Engineer: The target is a gammaproteobacterial protein containing a regulator of ribonuclease activity B domain: MDFPKTDDGEILREMHQAGINLSATHNIDFFINFGKKKDAEKMQAEVESNGTEGRFALDENETHDGWVLCCTIAMIPRHDDIIEVERAFDKVAATHQGESDGWGMLQPEG

The starting binder is a nanobody, numbered sequentially along its chain: QVQLQQSGGGLVQAGGSLRLSCAASGRTGSIRVVGWFRQAPGKEREFVGGIYLLINVITYADSVRGRFTISRDDAKATVYLQMNSLKPEDTAVYYCATNLGSYTSLEDLKPSIWGQGTQVTVSS

This is the structural model for those sequences.
């Protein structure tokens, strides 16, 4: 299976090498970073009121100086679809002082 | 190989409501984004709002936020623009538009496929 030579394509390659079936539906996490909790809450309220797909959770980041809004979407992780989701969230995040910060899939520790 | 057919529109008094429809035909599965634009006489075409269909992310221009609502009906391959609390300043020809294949931000949208346009006239 050939993967695009992008950051997203590298993630997909790593998932494939880990034995994940990329043609199946998986729970994919998309991360959006904010400096202030209230800005993340505003984005969460907007996307939920508009019926955006996925489940949203807001948590403080690892260094406790910012906030991460995580959207979990059940989807087949095609490269073009991943790019579309990242761009869509980045556009909404920009209106609330946030920035999209990649995606991933929770993997069991080994 | 995608065509956009618009309907709705017309004349309404200020404070009233209208719903515009944008029905897609052809290879509708290729549509990833639909944007709404408007153009008043003598002015540049401006973005009104849009929808990223994959995950239902919706954005609006500041001038219409809170008054206009975008929705969809996948069975009819149709996107709607519900316009409430209309003002004379909303008078324009409204267009729906899309771009095929390539992923494009609605903010920088340069659509290649346009609906035919629908006149909306709001009288005081």
């Amino acid at each position: 299976m050939d993967f695009p030579k992008t950051d997203d394509g590298e993630i997909l390659r790593e998932m494939h090498q880990a034995g994940i079936n990329l043609s199946a539906t998986h729970n994919i996490d998309f991360f959006i970073n904010f400096g202030k909790k209230k800005d993340a809450e505003k984005m969460q309220a907007e996307v939920e009121s508009n019926g955006t797909e996925g489940r949203f959770a807001l948590d403080e980041n690892e260094t406790h100086d910012g906030w991460v809004l995580c959207c979990t979407i059940a989807m087949i992780p095609r490269h073009d679809d991943i790019i579309e989701v990242e761009r869509a969230f980045d556009k909404v995040a920009a209106t609330h002082q946030g920035e999209s910060d990649g995606w991933g899939m929770l993997q069991p520790e080994g | 190989q995608v065509q956009l057919q618009q309907s709705g529109g017309g004349l309404v008094q200020a404070g009233g409501s209208l719903r515009l429809s944008c029905a897609a035909s052809g290879r509708t599965g290729s549509i990833r984004v639909v944007g709404w634009f408007r153009q008043a006489p003598g002015k540049e075409r401006e973005f009104v709002g849009g929808i990223y269909l994959l995950i239902n992310v919706i954005t609006y221009a500041d001038s219409v936020r809170g008054r206009f609502t975008i929705s969809r009906d996948d069975a009819k391959a149709t996107v709607y623009l519900q316009m409430n609390s209309l003002k004379p300043e909303d008078t324009a020809v409204y267009y729906c538009a899309t771009n095929l294949g390539s992923y494009t931000s609605l903010e920088d949208l340069k659509p290649s496929i346009w609906g035919q346009g629908t006149q909306v006239t709001v009288s005081s």

Where do they meet?

Analyst: Mainly along the target's helix from Asp80 to Val92 and a neighbouring stretch from Asn50 to Glu53. The helix offers acids (Asp80, Asp81, Glu84), nonpolar residues (Val85, Ala88, Phe89) and bases (Arg87, Lys91). The binder approaches with CDR2, parts of CDR3, and Arg32 of CDR1. Plausible as they may seem, all the structures and binding effects here are computed, not measured.

Engineer: Each round edits the incumbent, the best design so far. Which way does binding move with Tyr52Phe and Tyr103Leu?

Analyst: Predicted binding improves, so both edits stay. In CDR2, Phe52 keeps the tyrosine's contact with target Ala88 and adds Glu84. In CDR3, Leu103 still lies against target Ile83, and its backbone gains a hydrogen bond to Arg87. Either edit could be responsible.

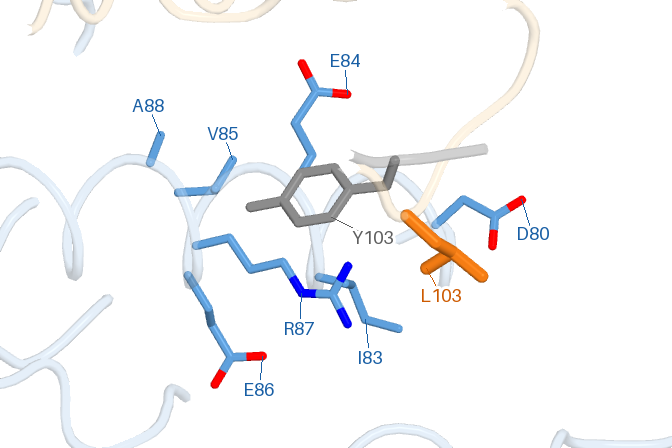
Tyr103Leu near target Ile83 and Arg87, with the old side chain gray, the new one orange and target residues blue. In every panel, a dashed line is a polar contact in that particular model; the text follows the consensus of the predictions, so the two can differ.

Engineer: Suppose I claim Leu103Glu with Ser105Asp makes a better binder. Do you agree?

Analyst: Yes, it is predicted to bind better and becomes the incumbent. The contacts hardly explain why: Glu103 loses the leucine's hold on target Ile83 and Arg87, and Asp105 trades a hydrogen bond to target Lys91 for glancing contact with Arg87 and Lys91. Binder Thr104 does settle against target Glu84. Perhaps extra negative charge suits the helix's basic end.

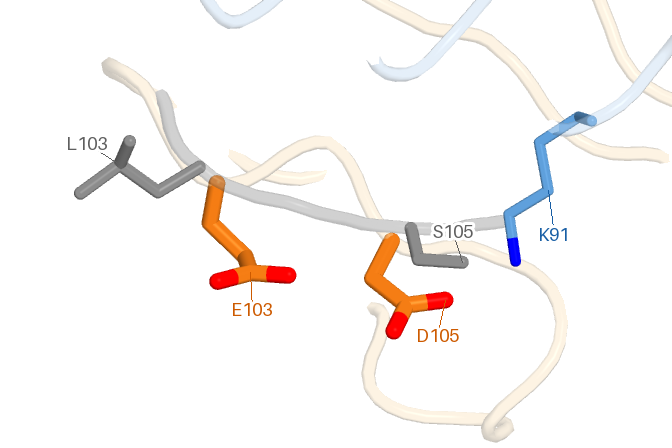
Leu103Glu and Ser105Asp with target Lys91, the old binder overlaid on the new pose.

Engineer: Would Arg32Leu with Leu54Phe be preferred over the incumbent?

Analyst: No, the incumbent is predicted to bind far better. Arg32 forms salt bridges with target Asp81 and Glu84, whereas leucine merely rests on Glu84. In CDR2, Phe54 keeps target Asp81 and exchanges Glu84 for Met75 and Val85. The lost charge pairing is the likelier cost, though the edits come together.

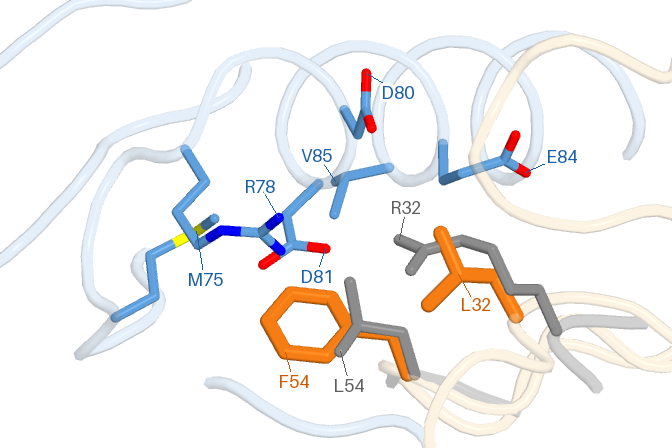
Leu54Phe and Arg32Leu among target Met75, Asp81, Glu84 and Val85.

Engineer: Would you expect Leu54Lys and Glu107Arg to help?

Analyst: No, they should hinder engagement badly. Lys54 keeps the leucine's contacts and adds a salt bridge to target Asp81. But in CDR3, Glu107 gives up its salt bridge to target Lys91, and the arginine lies against target Arg87. Placing positive charge beside those bases may outweigh the new pairing.

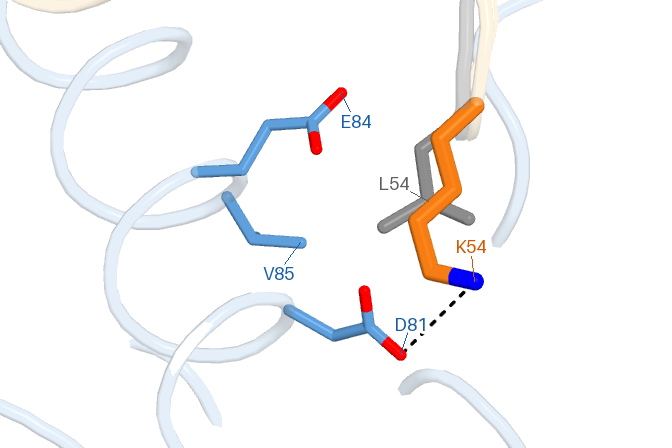
Leu54Lys beside target Asp81, Glu84 and Val85.

Engineer: Does binding drop with Leu54Arg and Thr59Phe?

Analyst: No, it climbs in the prediction, and both are carried forward. Arg54 lies along target Met75, where leucine touched Asp81 and Glu84. In CDR2, Thr59 only grazes target Lys91 and Val92, while phenylalanine sits against Lys91. An aromatic ring can cover a lysine's long hydrocarbon stem, which may contribute here.

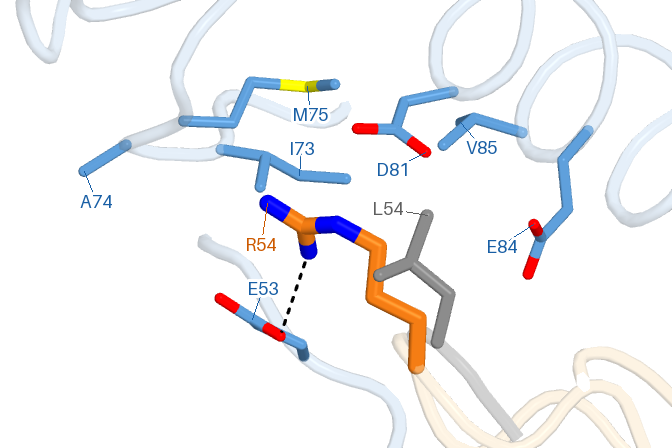
Leu54Arg near target Met75, Asp81 and Glu84.

Engineer: Is binding lower or higher after Ile55Val and Thr104Tyr?

Analyst: Lower, as modelled, so neither is kept. Val55 preserves the backbone-to-backbone hydrogen bond with target Glu53 but loses isoleucine's packing on Glu53 and Val85, suggesting it is too short. Tyr104 finds no stable contact, where threonine brushes target Glu84 and Arg87.

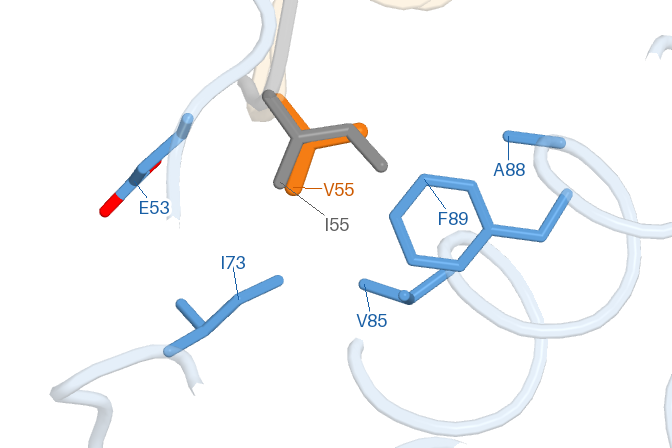
Ile55Val near target Glu53, Val85 and Phe89.

Engineer: In which direction do Arg54Phe and Ile55Asp take binding?

Analyst: Predicted binding deteriorates sharply, and the binder cannot be placed reliably, so I can't describe new contacts. The incumbent has Arg54 on target Met75 and Ile55 on Glu53 and Val85. Aspartate would put a charge on a partly nonpolar surface flanked by acids, a plausible problem, though Phe54 may share the blame.

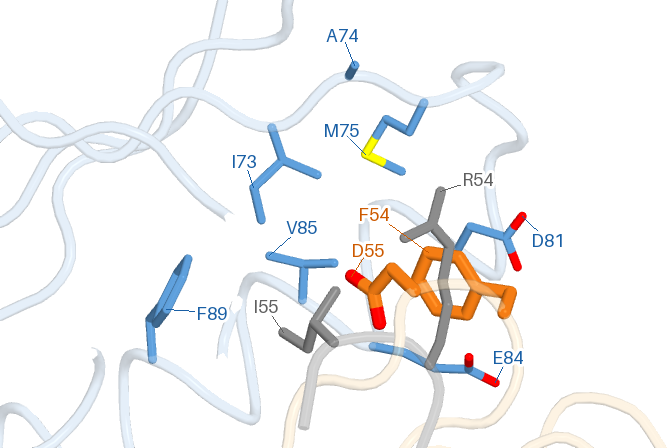
Arg54Phe and Ile55Asp with target Met75, Asp81, Val85 and Phe89.

Engineer: Say Phe52Arg with Asn56Asp beats the incumbent. Agree or disagree?

Analyst: Disagree; it is predicted to bind far worse. Arg52 gains a salt bridge to target Glu84 but leaves Ala88 and Lys91. Asp56 loses the asparagine's hydrogen bonds to target Asn50, Gly51 and Thr52; unlike an amide, its carboxylate cannot donate to backbone carbonyls. The binder also shifts, pulling its Ile55 off target Glu53 and bringing its Arg54 close to target Arg78, a like charge.

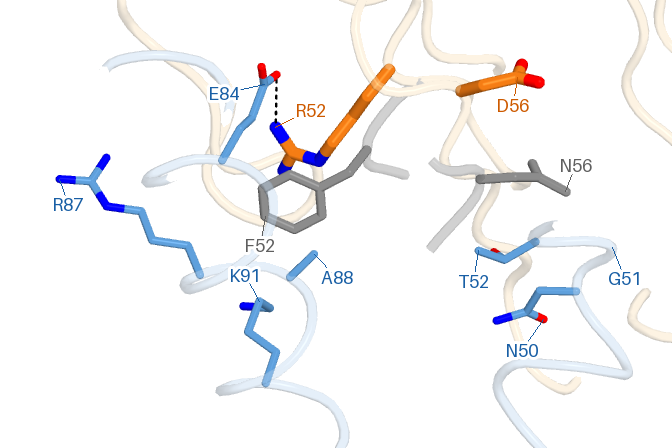
Phe52Arg and Asn56Asp with target Asn50, Gly51, Thr52, Glu84 and Ala88.

Engineer: Is a variant with Ile55Asn and Ile58Gln preferable for engaging the target?

Analyst: No, the prediction strongly favors the incumbent and finds no dependable placement for the variant. Amides replace two hydrophobic side chains, Ile55 on target Glu53 and Val85, and Ile58 on target Asn50. Asparagine is neutral, so the trouble at binder position 55 may extend to polarity in general, although Gln58 clouds that reading.

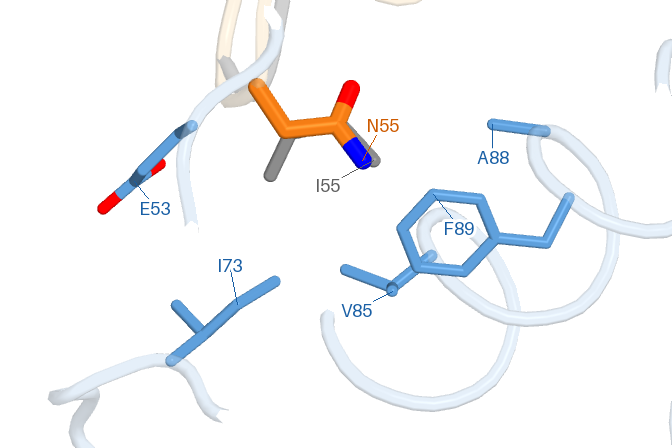
Ile55Asn near target Glu53, Val85 and Phe89.

Engineer: Should Ile58Arg and Ser102Ile help?

Analyst: No, they are expected to hinder engagement. Arg58 replaces packing on target Asn50 with a hydrogen bond to its backbone. In CDR3, Ile102 touches target Asp80 just as serine does. Binder Asp105 even gains a salt bridge to target Lys91, so the contacts leave the decline largely unexplained.

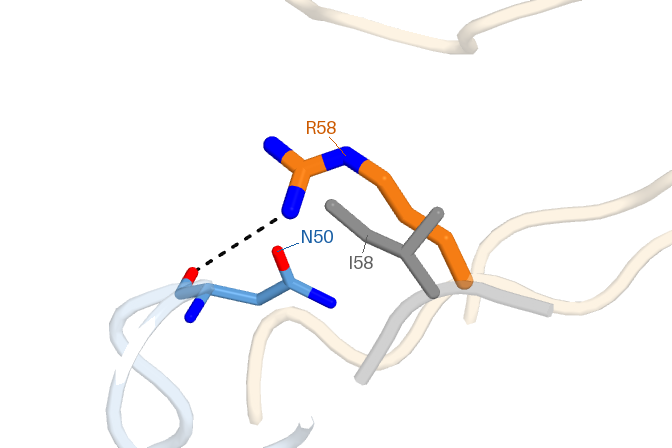
Ile58Arg beside target Asn50.

Engineer: Judge Phe52Tyr with Ser102Arg: does binding drop?

Analyst: Yes, predicted binding drops. Tyr52 keeps target Glu84 and Ala88 but loses the phenylalanine's contact with Lys91, so the hydroxyl may fit poorly. Arg102 rests on target Asp80, as serine does, without forming a salt bridge. Binder Asp105 again pairs with target Lys91, which is not enough.

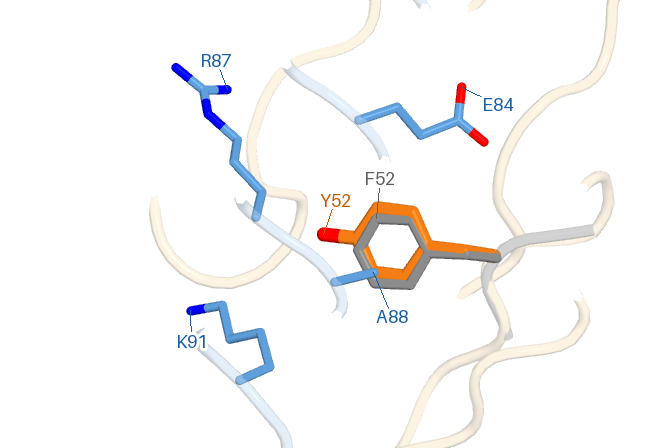
Phe52Tyr among target Glu84, Arg87, Ala88 and Lys91.

Engineer: Do Arg32Leu and Asp105Pro leave binding lower or higher?

Analyst: Much lower, by prediction. Leu32 forfeits the salt bridges to target Asp81 and Glu84 and scarcely reaches Glu84. Pro105 sits closer against target Arg87 than aspartate does, but removes a charge and constrains the loop. Arg32Leu now accompanies a large loss with different partner edits, which points toward the arginine mattering.

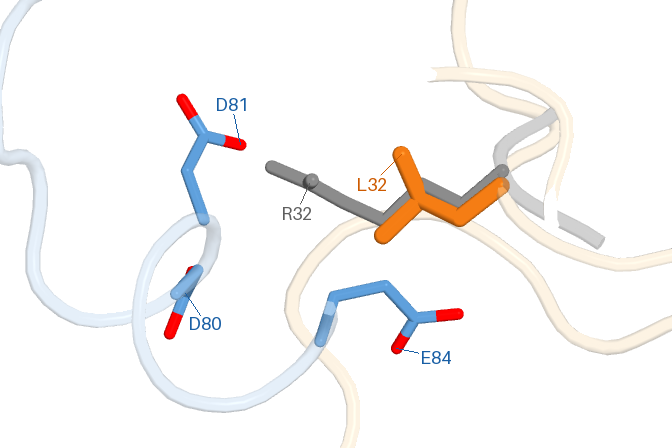
Arg32Leu facing target Asp80, Asp81 and Glu84.

Engineer: Which way does Glu107Ser alone move binding?

Analyst: Predicted binding is essentially unchanged, and the incumbent stays. Serine hydrogen-bonds to target Lys91 in place of glutamate's salt bridge and packing. That bridge therefore seems dispensable, and its loss alone probably doesn't explain the earlier result with Glu107Arg.

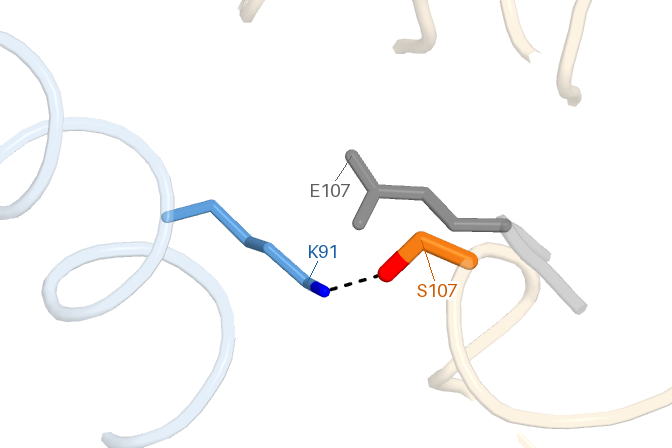
Glu107Ser beside target Lys91.

Engineer: I propose that Arg32Asp with Phe52Leu is a better binder. Agreed?

Analyst: No, it is modelled as far worse. Asp32 puts a negative charge next to target Asp81 and Glu84, presumably turning attraction into repulsion. Leu52 keeps target Glu84 and Ala88 but swaps Lys91 for Val85, and the binder shifts position. The charge reversal is the more obvious suspect.

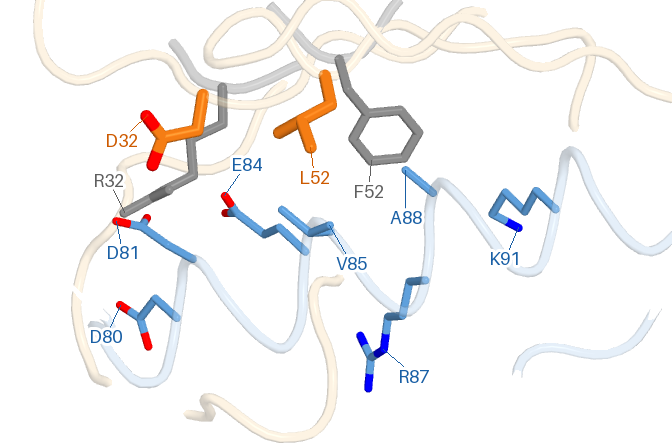
Phe52Leu and Arg32Asp with target Asp81, Glu84, Val85, Ala88 and Lys91.

Engineer: Would Phe59Tyr be preferred over the incumbent?

Analyst: Yes, it is predicted to bind better and takes over. Both rings lie on target Lys91, while binder Asp105 now settles against target Arg87 and forms a salt bridge with Lys91. This lone edit earns the credit, but the mechanism is uncertain: the hydroxyl shows no hydrogen bond to the target, and that bridge also appears in losing variants.

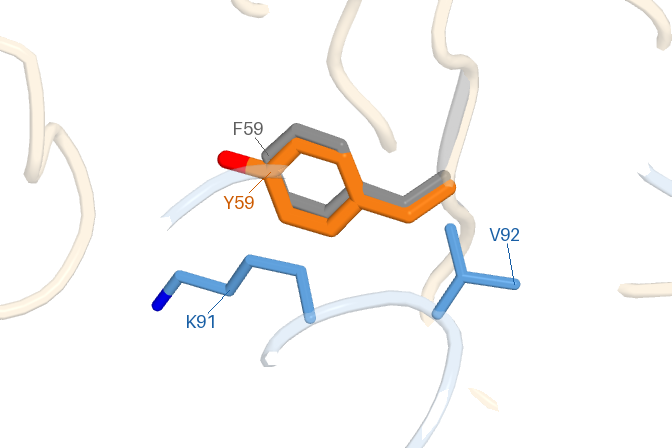
Phe59Tyr next to target Lys91 and Val92.

Engineer: Would you expect Phe52Tyr and Tyr59Thr to help?

Analyst: No, they should greatly hinder engagement. Both restore starting residues. Tyr52 holds target Glu84 and Ala88 but loses Arg87 and Lys91. Thr59 still touches target Lys91, though with no ring to cover it. Together they probably leave that end of the helix less well enclosed.

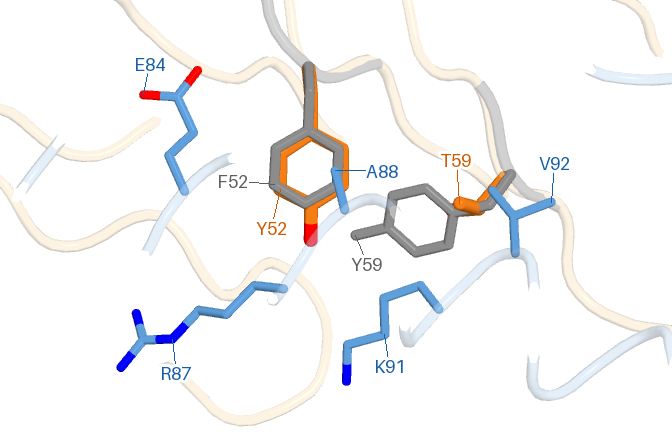
Phe52Tyr and Tyr59Thr with target Glu84, Arg87, Ala88 and Lys91.

Engineer: And with Val57Met and Thr104Leu, does binding drop?

Analyst: Yes, steeply in the prediction. Met57 keeps valine's contacts with target Thr52, Ala88 and Phe89 and also reaches Val47 and Val92. Leu104 replaces a hydrogen bond to target Arg87 with packing on Glu84 and Arg87. Meanwhile binder Phe52 leaves target Glu84, and binder Ser102 leaves Asp80. The larger side chains may be nudging their neighbours out of place.

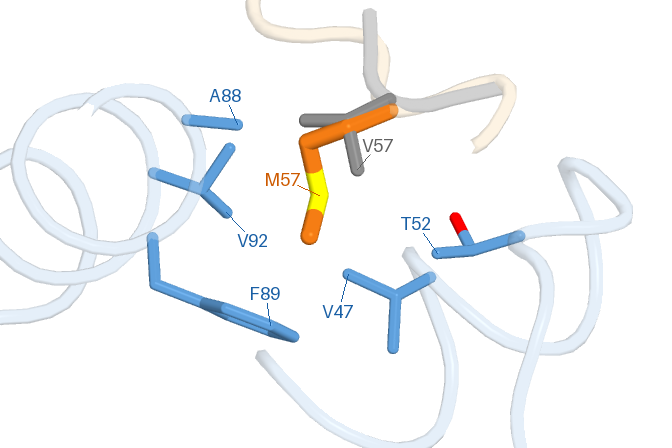
Val57Met among target Val47, Thr52, Ala88, Phe89 and Val92.

Engineer: Which design comes out best overall?

Analyst: The one carrying Tyr52Phe, Leu54Arg, Thr59Tyr, Tyr103Glu and Ser105Asp, with a confidently modelled interface and far better predicted binding than the start: QVQLQQSGGGLVQAGGSLRLSCAASGRTGSIRVVGWFRQAPGKEREFVGGIFLRINVIYYADSVRGRFTISRDDAKATVYLQMNSLKPEDTAVYYCATNLGSETDLEDLKPSIWGQGTQVTVSS

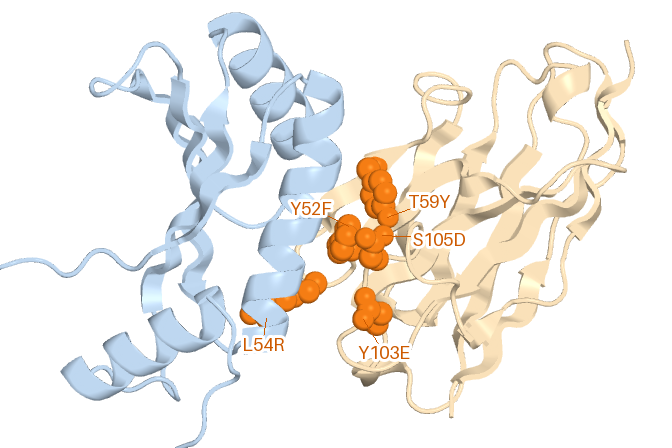
The whole final complex, with the target pale blue, the binder pale orange and side chains that differ from the start as orange spheres.

Engineer: So what does this target want from a binder?

Analyst: The predictions favor a nonpolar centre with matched charges on either side, though most edits come in pairs, so individual roles are inferred. At the centre, the binder's compact hydrophobic Ile55 and Val57 cover target Val85, Ala88 and Phe89. Ile55 and Asn56 hydrogen-bond to the target's stretch from Asn50 to Glu53, and Ile58 rests on Asn50. Rings are favored along the helix: Phe52 over target Glu84 to Lys91, and Tyr59 against Lys91.

At the acidic end, the predictions favor binder Arg32, paired with target Asp81 and Glu84, and Arg54, which also pairs with Asp81 in the final model. At the basic end they favor acidic or small polar side chains: binder Glu103 and Thr104 engage target Arg87, and Asp105 and Glu107 pair with Lys91, although serine does about as well at 107.

They argue against removing or reversing the binder's charge at 32, shortening Ile55 or making it polar, and placing an acid at 56, arginine at 107, or extra bulk at 57 and 104. Every variant that replaces Phe52 also does worse. An added salt bridge or wider contact does not appear to pay when it comes with the loss of these interactions.